Q: The target is an Smr domain-containing protein from a Planctomycetota bacterium.

Target sequence: MARGKQDRPWEAQLRVDLHGKNRETAIWATKQAVFDARRRGFTRLEVIVGRGLGTQDGKAILKPVVEKWLHGPEARAAGVRDAQPGPGGGTFRVSVTPPERTVGGS

Starting minibinder: NNLELFSEYVEFLAAFGDNLKQRRLFALRFVKKNGITKKDVREGIRKAKRLGKTKLAKALEKVFAEMQ

Folding the sequences together gives this model.
Amino acid sequence: MARGKQDRPWEAQLRVDLHGKNRETAIWATKQAVFDARRRGFTRLEVIVGRGLGTQDGKAILKPVVEKWLHGPEARAAGVRDAQPGPGGGTFRVSVTPPERTVGGS
Amino acid sequence: NNLELFSEYVEFLAAFGDNLKQRRLFALRFVKKNGITKKDVREGIRKAKRLGKTKLAKALEKVFAEMQ
């Protein structure tokens, strides 16, 4: 806080918890969360994948699979602009573009 | 604005690789959660066809058939 006074610290506007989901369901839940965030005009989505400390196969598989999707062409087409690891390594901080609309302004 | 909402959702689904079963299930949940009407779903089916997404259109046709 000593530097960016009133700077906008990153705070999730929507969270999706993928804990306990298989790979296919986790990817679909992520897709839905991106749509929900965009529809609501939210731009900050937190995706919770866990660090793989509990259920090794599920959590370990989810993190790299979700990360790959978030940086892939489908996520970009869906409106994901950026995805960075969150603190602690069990989350992704996802930046989502609002739904595109043609603005006549120049 | 439920008509524009479902139209945007169809575009969103069209961006993904096809899994007919998953698309139907998520579309059904979306329809129930957001109060999407049969009219909106019919428009969504036409949109999916215009986008050349035949499998998506089939998934939405199944959703339409399951709605009251």

A: The structures and effects that follow are computed predictions, with no binding measurements behind them.

Q: What does Tyr9Asn + Phe16Leu do to the binder?

A: Predicted binding is weaker, and the variant has no reliable placement. Both positions lie in the binder's first helix. Tyr9 starts out hydrogen-bonded to target Gln32 and resting on Phe35, while Phe16 lies against target Lys31, Trp69, Glu74 and Ala78. Either lost ring could be responsible.

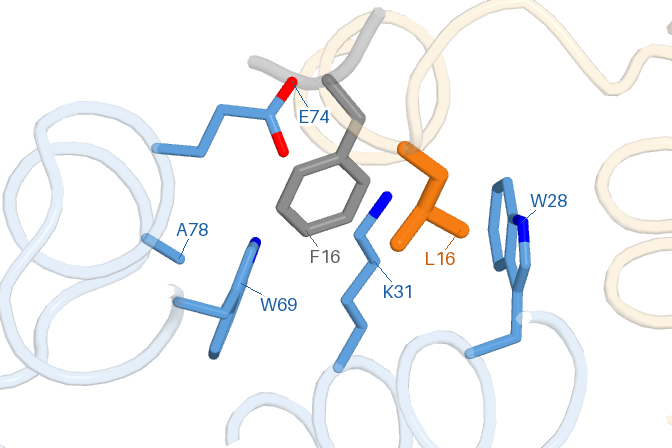
Phe16Leu overlaid on the earlier pose near Trp28, Lys31, Trp69, Glu74 and Ala78, with the old side chain gray, the new one orange and target residues blue. Throughout, dashed lines are the polar contacts of just the one model drawn; a bond that most other predictions lack is treated as absent in the text.

Q: And Tyr9Asn alone?

A: It also weakens predicted binding and leaves the pose uncertain. Asparagine can form hydrogen bonds, but probably lacks the reach and surface to engage both Gln32 and Phe35 on the target.

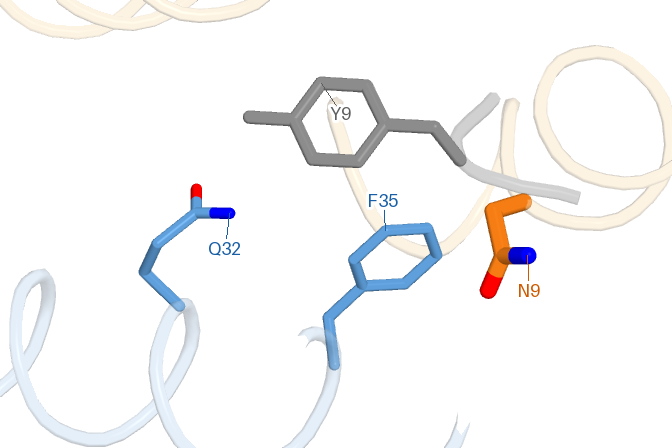
Tyr9Asn overlaid on the earlier pose, with target Gln32 and Phe35.

Q: What about Leu28Ala + Lys55Asn?

A: Predicted binding is stronger, making this the best design so far. These positions, in the second and fourth helices, have no consistent target contact before or after, and binder Gln22 stops leaning on target Trp28. The contacts don't explain the gain.

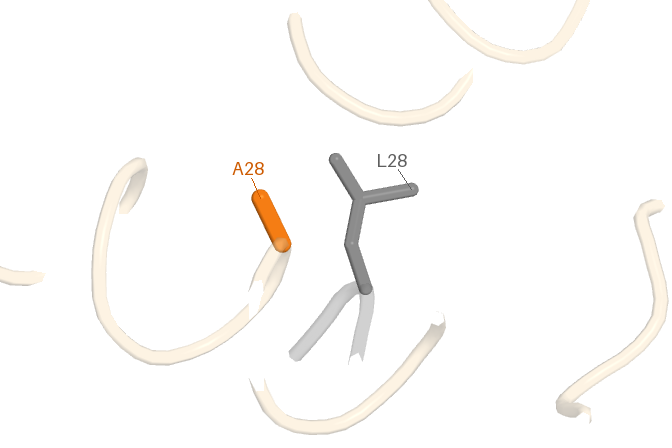
Leu28Ala, with no target residue close enough to draw.

Q: With those carried forward, how does Arg29Phe fare?

A: The model predicts weaker binding. Arg29, in the second helix, only grazes target Thr25, and phenylalanine only grazes Gln32. The ring apparently finds little to cover in return for the lost charge.

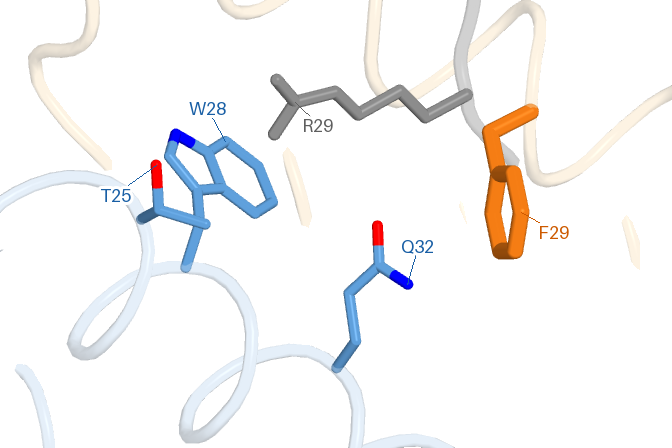
Arg29Phe with target Thr25, Trp28 and Gln32.

Q: What happens with Tyr9Arg + Phe12Val?

A: Predicted binding is much weaker, with no dependable pose. Binder Phe12 normally sits against target Lys31, Phe35 and Ala78. Replacing it along with Tyr9 takes two rings away from Phe35, which plausibly strips the hydrophobic center of the interface.

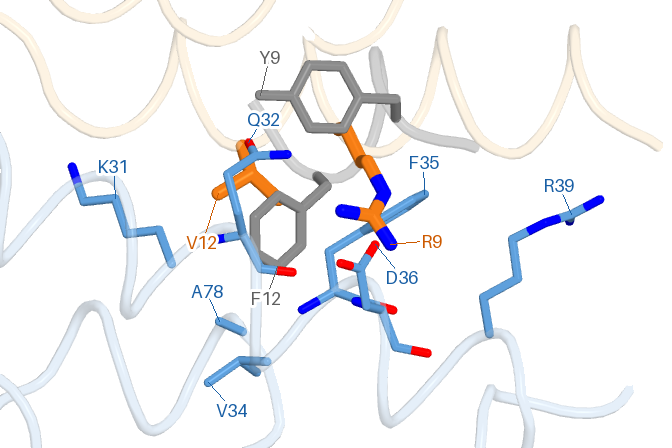
Tyr9Arg + Phe12Val overlaid on the earlier pose, near target Lys31, Gln32, Phe35 and Ala78.

Q: And Phe16Arg + Gln22Glu?

A: Much weaker binding is predicted, and the placement is unclear. Arginine puts a charge where the ring meets target Trp69 and Ala78, near positive Lys31. Binder Gln22, a hydrogen-bond partner of target Glu24, becomes an acid that could repel it. Either might be costly.

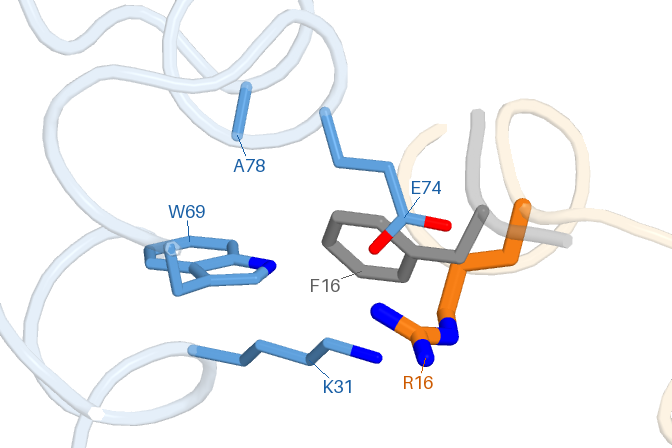
Phe16Arg overlaid on the earlier pose, with target Lys31, Trp69, Glu74 and Ala78.

Q: What comes of Leu25Lys + Phe26Asp?

A: Predicted binding is much stronger, and this becomes the best design so far. In the second helix, Leu25 has no lasting target contact, whereas Lys25 forms a salt bridge with target Glu24. Asp26 keeps phenylalanine's contact with target Trp28, adding a backbone hydrogen bond to it and a salt bridge with Lys31.

The binder also shifts. Its Phe30 reaches target Gln32, and its Arg23 pairs with Glu74, though close to the like charge of Lys31. Matching the target's charges probably helps, but the two mutations share the credit.

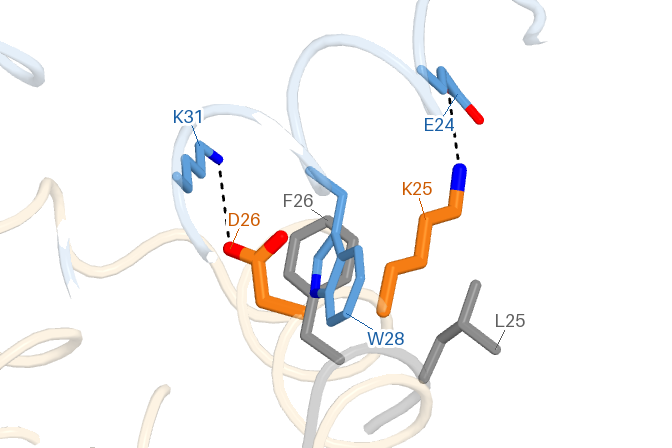
Leu25Lys + Phe26Asp with target Glu24, Trp28 and Lys31.

Q: On that design, what does Leu5Ile + Tyr9Asn do?

A: It leaves predicted binding far weaker and the pose unresolved. Leu5, in the first helix, touches target Phe35 and Arg39, and Tyr9 also covers Phe35. Tyr9Asn is unfavorable alone in the starting design, so it is a likely contributor.

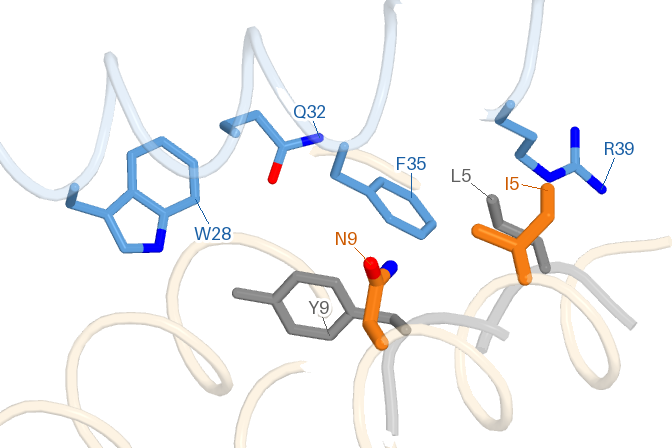
Leu5Ile + Tyr9Asn overlaid on the earlier pose, with target Trp28, Gln32, Phe35 and Arg39.

Q: How about Phe16Leu by itself?

A: Predicted binding strengthens, so the mutation joins the best design so far. In the shifted pose, Phe16 touches only Glu74 and Ala78 on the target. Leucine keeps both and adds Ala77, suggesting that a smaller hydrophobic side chain fits this shallow surface better. Its earlier showing comes with Tyr9Asn, which lowers the prediction even alone.

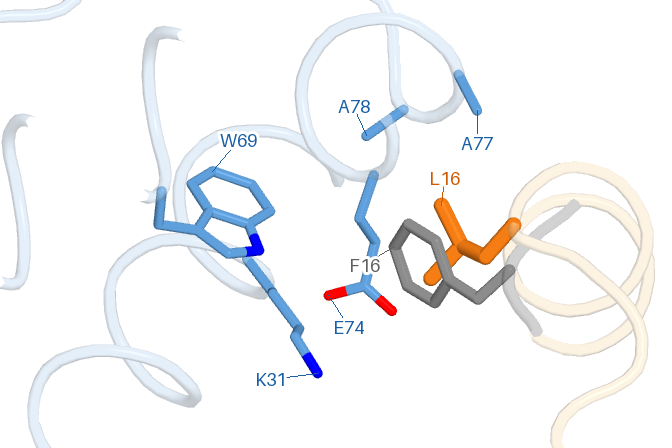
Phe16Leu with target Lys31, Trp69, Glu74, Ala77 and Ala78.

Q: Starting from there, what about Phe12Ile + Arg29Tyr?

A: Binding is predicted to be much weaker, without a settled pose. Phe12 spans target Phe35 and Ala78, which isoleucine may be too short to do. Arg29 by now hydrogen-bonds to target Thr25 and lies against Trp28, so both mutations disturb contacts.

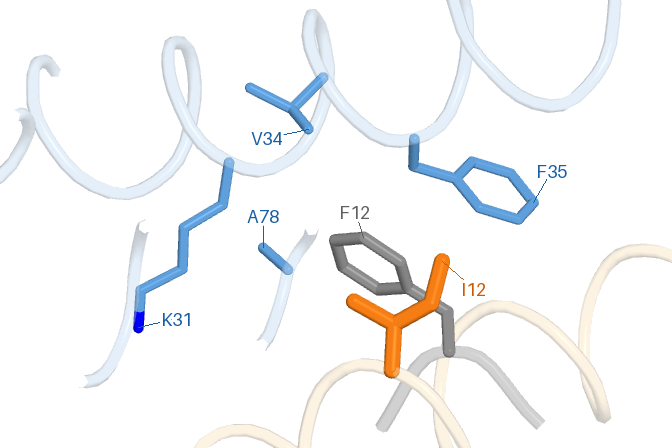
Phe12Ile overlaid on the earlier pose, with target Lys31, Val34, Phe35 and Ala78.

Q: And Leu16Glu + Arg29Glu?

A: Predicted binding is far weaker, and no clear arrangement emerges. Glu16 would bring a negative charge to the target's two alanines and acidic Glu74. Glu29 would replace the arginine bonded to target Thr25, near another acid, Glu24. Repulsion is plausible at both sites.

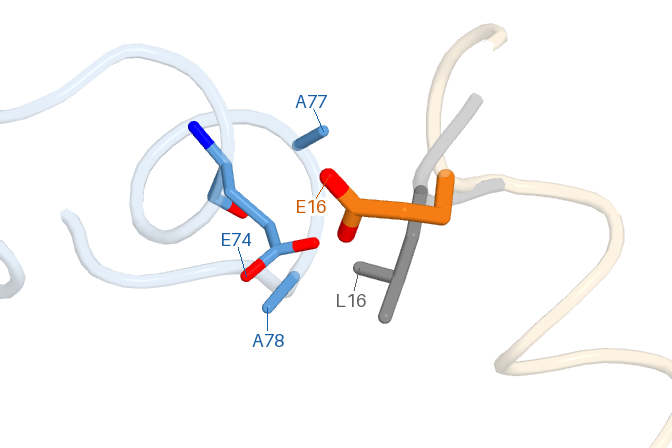
Leu16Glu overlaid on the earlier pose, with target Glu74, Ala77 and Ala78.

Q: What does Leu5Ile + Ser7Met give?

A: It gives much weaker predicted binding. Ile5 still touches target Phe35 and Arg39, and position 7 makes no regular contact either way. Elsewhere, binder Arg23 moves away from target Glu74 and Lys31, and Arg29 loses its bond to Thr25. The first-helix mutations may disturb how the second helix sits, but the local contacts don't show why.

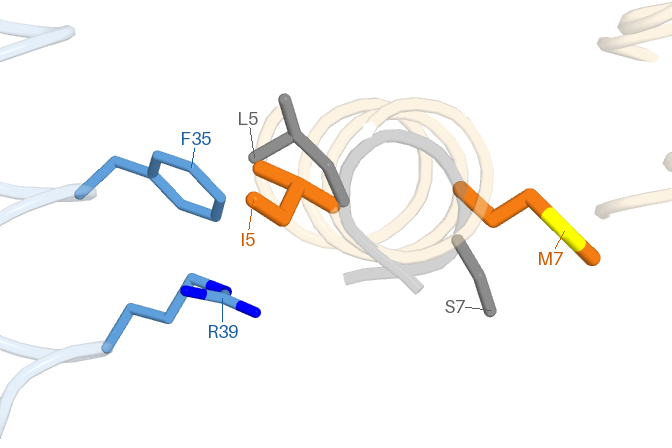
Leu5Ile + Ser7Met with target Phe35 and Arg39.

Q: How does Leu5Ser + Arg29Glu compare?

A: Its predicted binding is weaker. Serine only brushes target Phe35 and gives up Arg39, while Glu29 stays against Trp28 but loses the hydrogen bond to Thr25. A pose survives here with Arg29Glu, hinting that Leu16Glu is the more disruptive half of the earlier pair.

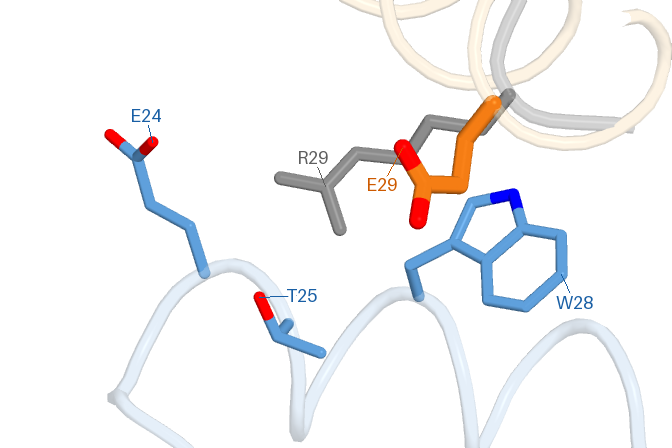
Arg29Glu with target Glu24, Thr25 and Trp28.

Q: What about Tyr9Glu?

A: This single mutation makes predicted binding much weaker and the placement unreliable. Tyr9 lies against target Gln32 and Phe35 and hydrogen-bonds to the former. Glutamate could accept a hydrogen bond, but lacks the ring and may be repelled by nearby target Asp36.

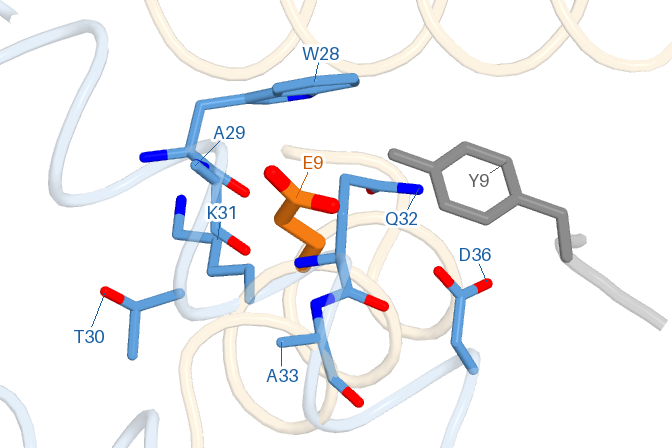
Tyr9Glu overlaid on the earlier pose, near target Trp28, Lys31, Gln32 and Asp36.

Q: And Phe12Leu + Asp26Trp?

A: The prediction is for far weaker binding, with no well-defined pose. Leucine removes the ring between target Phe35 and Ala78. Tryptophan cannot keep Asp26's salt bridge with Lys31 and may crowd target Trp28, although it does remove a negative charge near Glu74.

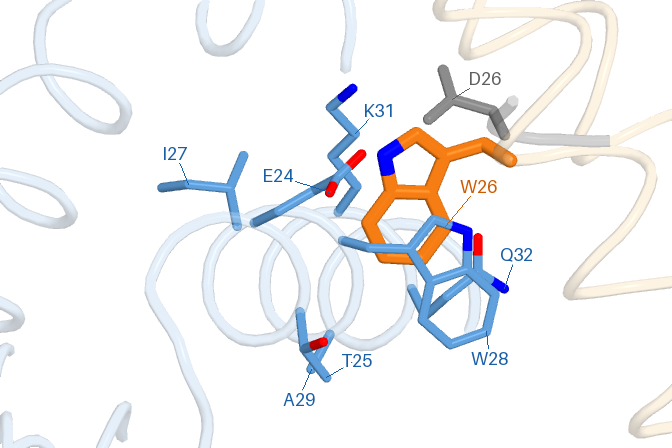
Asp26Trp overlaid on the earlier pose, near target Glu24, Thr25, Trp28, Lys31 and Gln32.

Q: What happens with Phe12Leu + Lys25Met?

A: Again predicted binding is much weaker and the pose indeterminate. Besides the loss of the ring, uncharged methionine cannot form the salt bridge with target Glu24. Every Phe12 replacement so far fares badly, though always alongside another mutation.

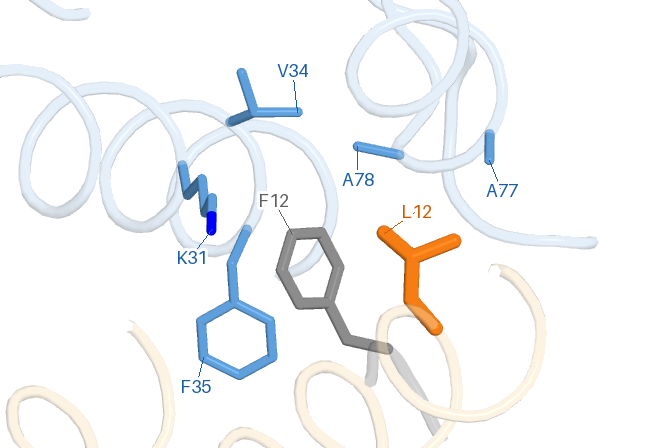
Phe12Leu overlaid on the earlier pose, with target Lys31, Val34, Phe35, Ala77 and Ala78.

Q: How does Leu16Asn do?

A: Predicted binding becomes far weaker, and the binder finds no consistent position. Asparagine is close to leucine in size but polar, so leucine's contact with target Glu74, Ala77 and Ala78 probably depends on its hydrophobic character.

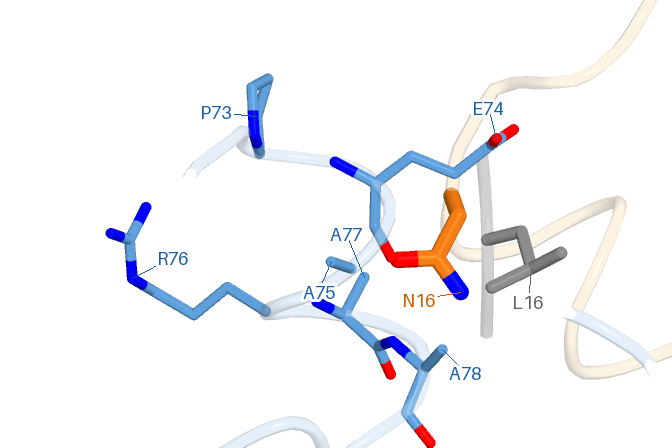
Leu16Asn overlaid on the earlier pose, near target Glu74, Ala77 and Ala78.

Q: What about Glu4Arg + Lys33Glu?

A: Predicted binding is essentially unchanged, and the pair is not kept. Glu4, in the first helix, only skims target Arg39, and arginine there has no steady partner. In the second helix, Glu33 touches target Trp28 as lysine does. Binder Phe12 gains target Val34, while Asp26 loses its backbone bond to Trp28 and Phe30 leaves Gln32. Neither original charge seems essential.

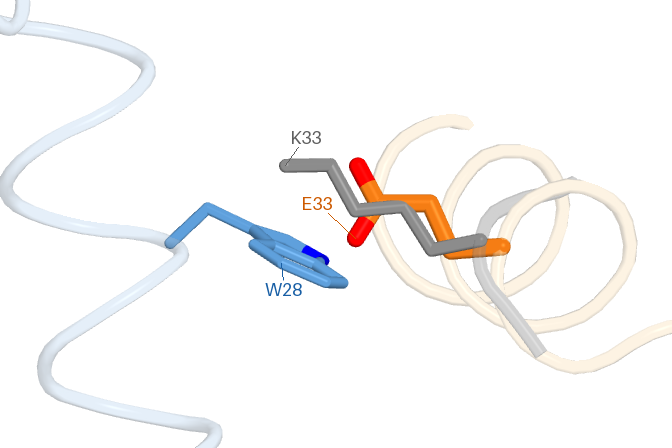
Lys33Glu with target Trp28.

Q: And Leu5Tyr + Glu8Tyr?

A: Much weaker binding is predicted, with no trustworthy pose. Both original first-helix residues lie against target Phe35 and Arg39, and Glu8 forms a salt bridge with that arginine. The tyrosines remove this pairing and may overcrowd the site.

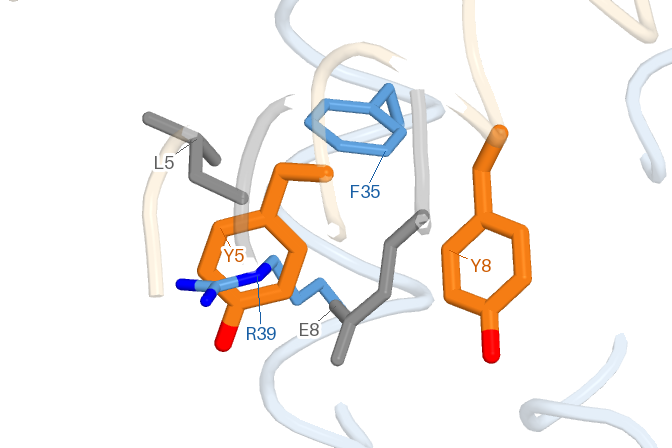
Leu5Tyr + Glu8Tyr overlaid on the earlier pose, with target Phe35 and Arg39.

Q: Which design is best overall?

A: The one carrying Phe16Leu + Leu25Lys + Phe26Asp + Leu28Ala + Lys55Asn. Its interface is confidently modelled, and its predicted binding is much stronger than that of the starting design.

Final sequence: NNLELFSEYVEFLAALGDNLKQRRKDAARFVKKNGITKKDVREGIRKAKRLGKTNLAKALEKVFAEMQ

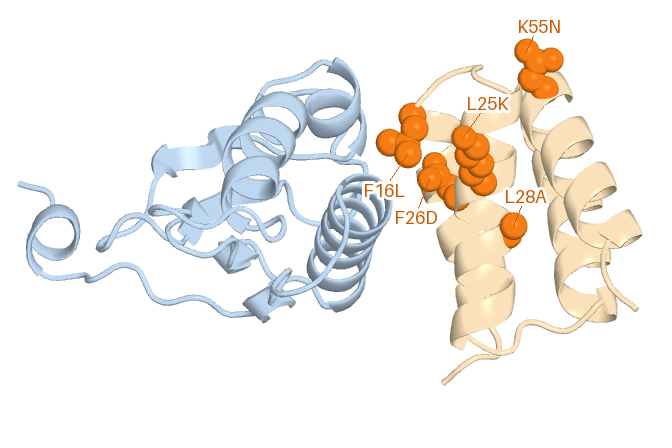
The final complex, with the target pale blue, the binder pale orange and side chains that differ from the start as orange spheres.

Q: What does this target want from a binder?

A: The predictions favor hydrophobic cover for target Phe35, supplied by binder Leu5, Tyr9, Phe12 and Phe30. Tyrosine suits position 9, combining a ring with a hydrogen bond to target Gln32. Position 16 favors a moderately sized hydrophobic residue, such as leucine, against target Ala77 and Ala78.

Around this center they favor complementary charges, with binder Glu8, Arg23, Lys25 and Asp26 facing target Arg39, Glu74, Glu24 and Lys31, respectively. Binder Arg29 bonds to target Thr25 and joins Asp26 and Lys33 against Trp28.

The predictions argue against polar or charged residues at position 16, replacing Tyr9, and phenylalanine at 29. On less direct evidence, from paired mutations, they also discourage shrinking Phe12, changing Leu5, and trading the salt-bridging residues for hydrophobic or aromatic ones.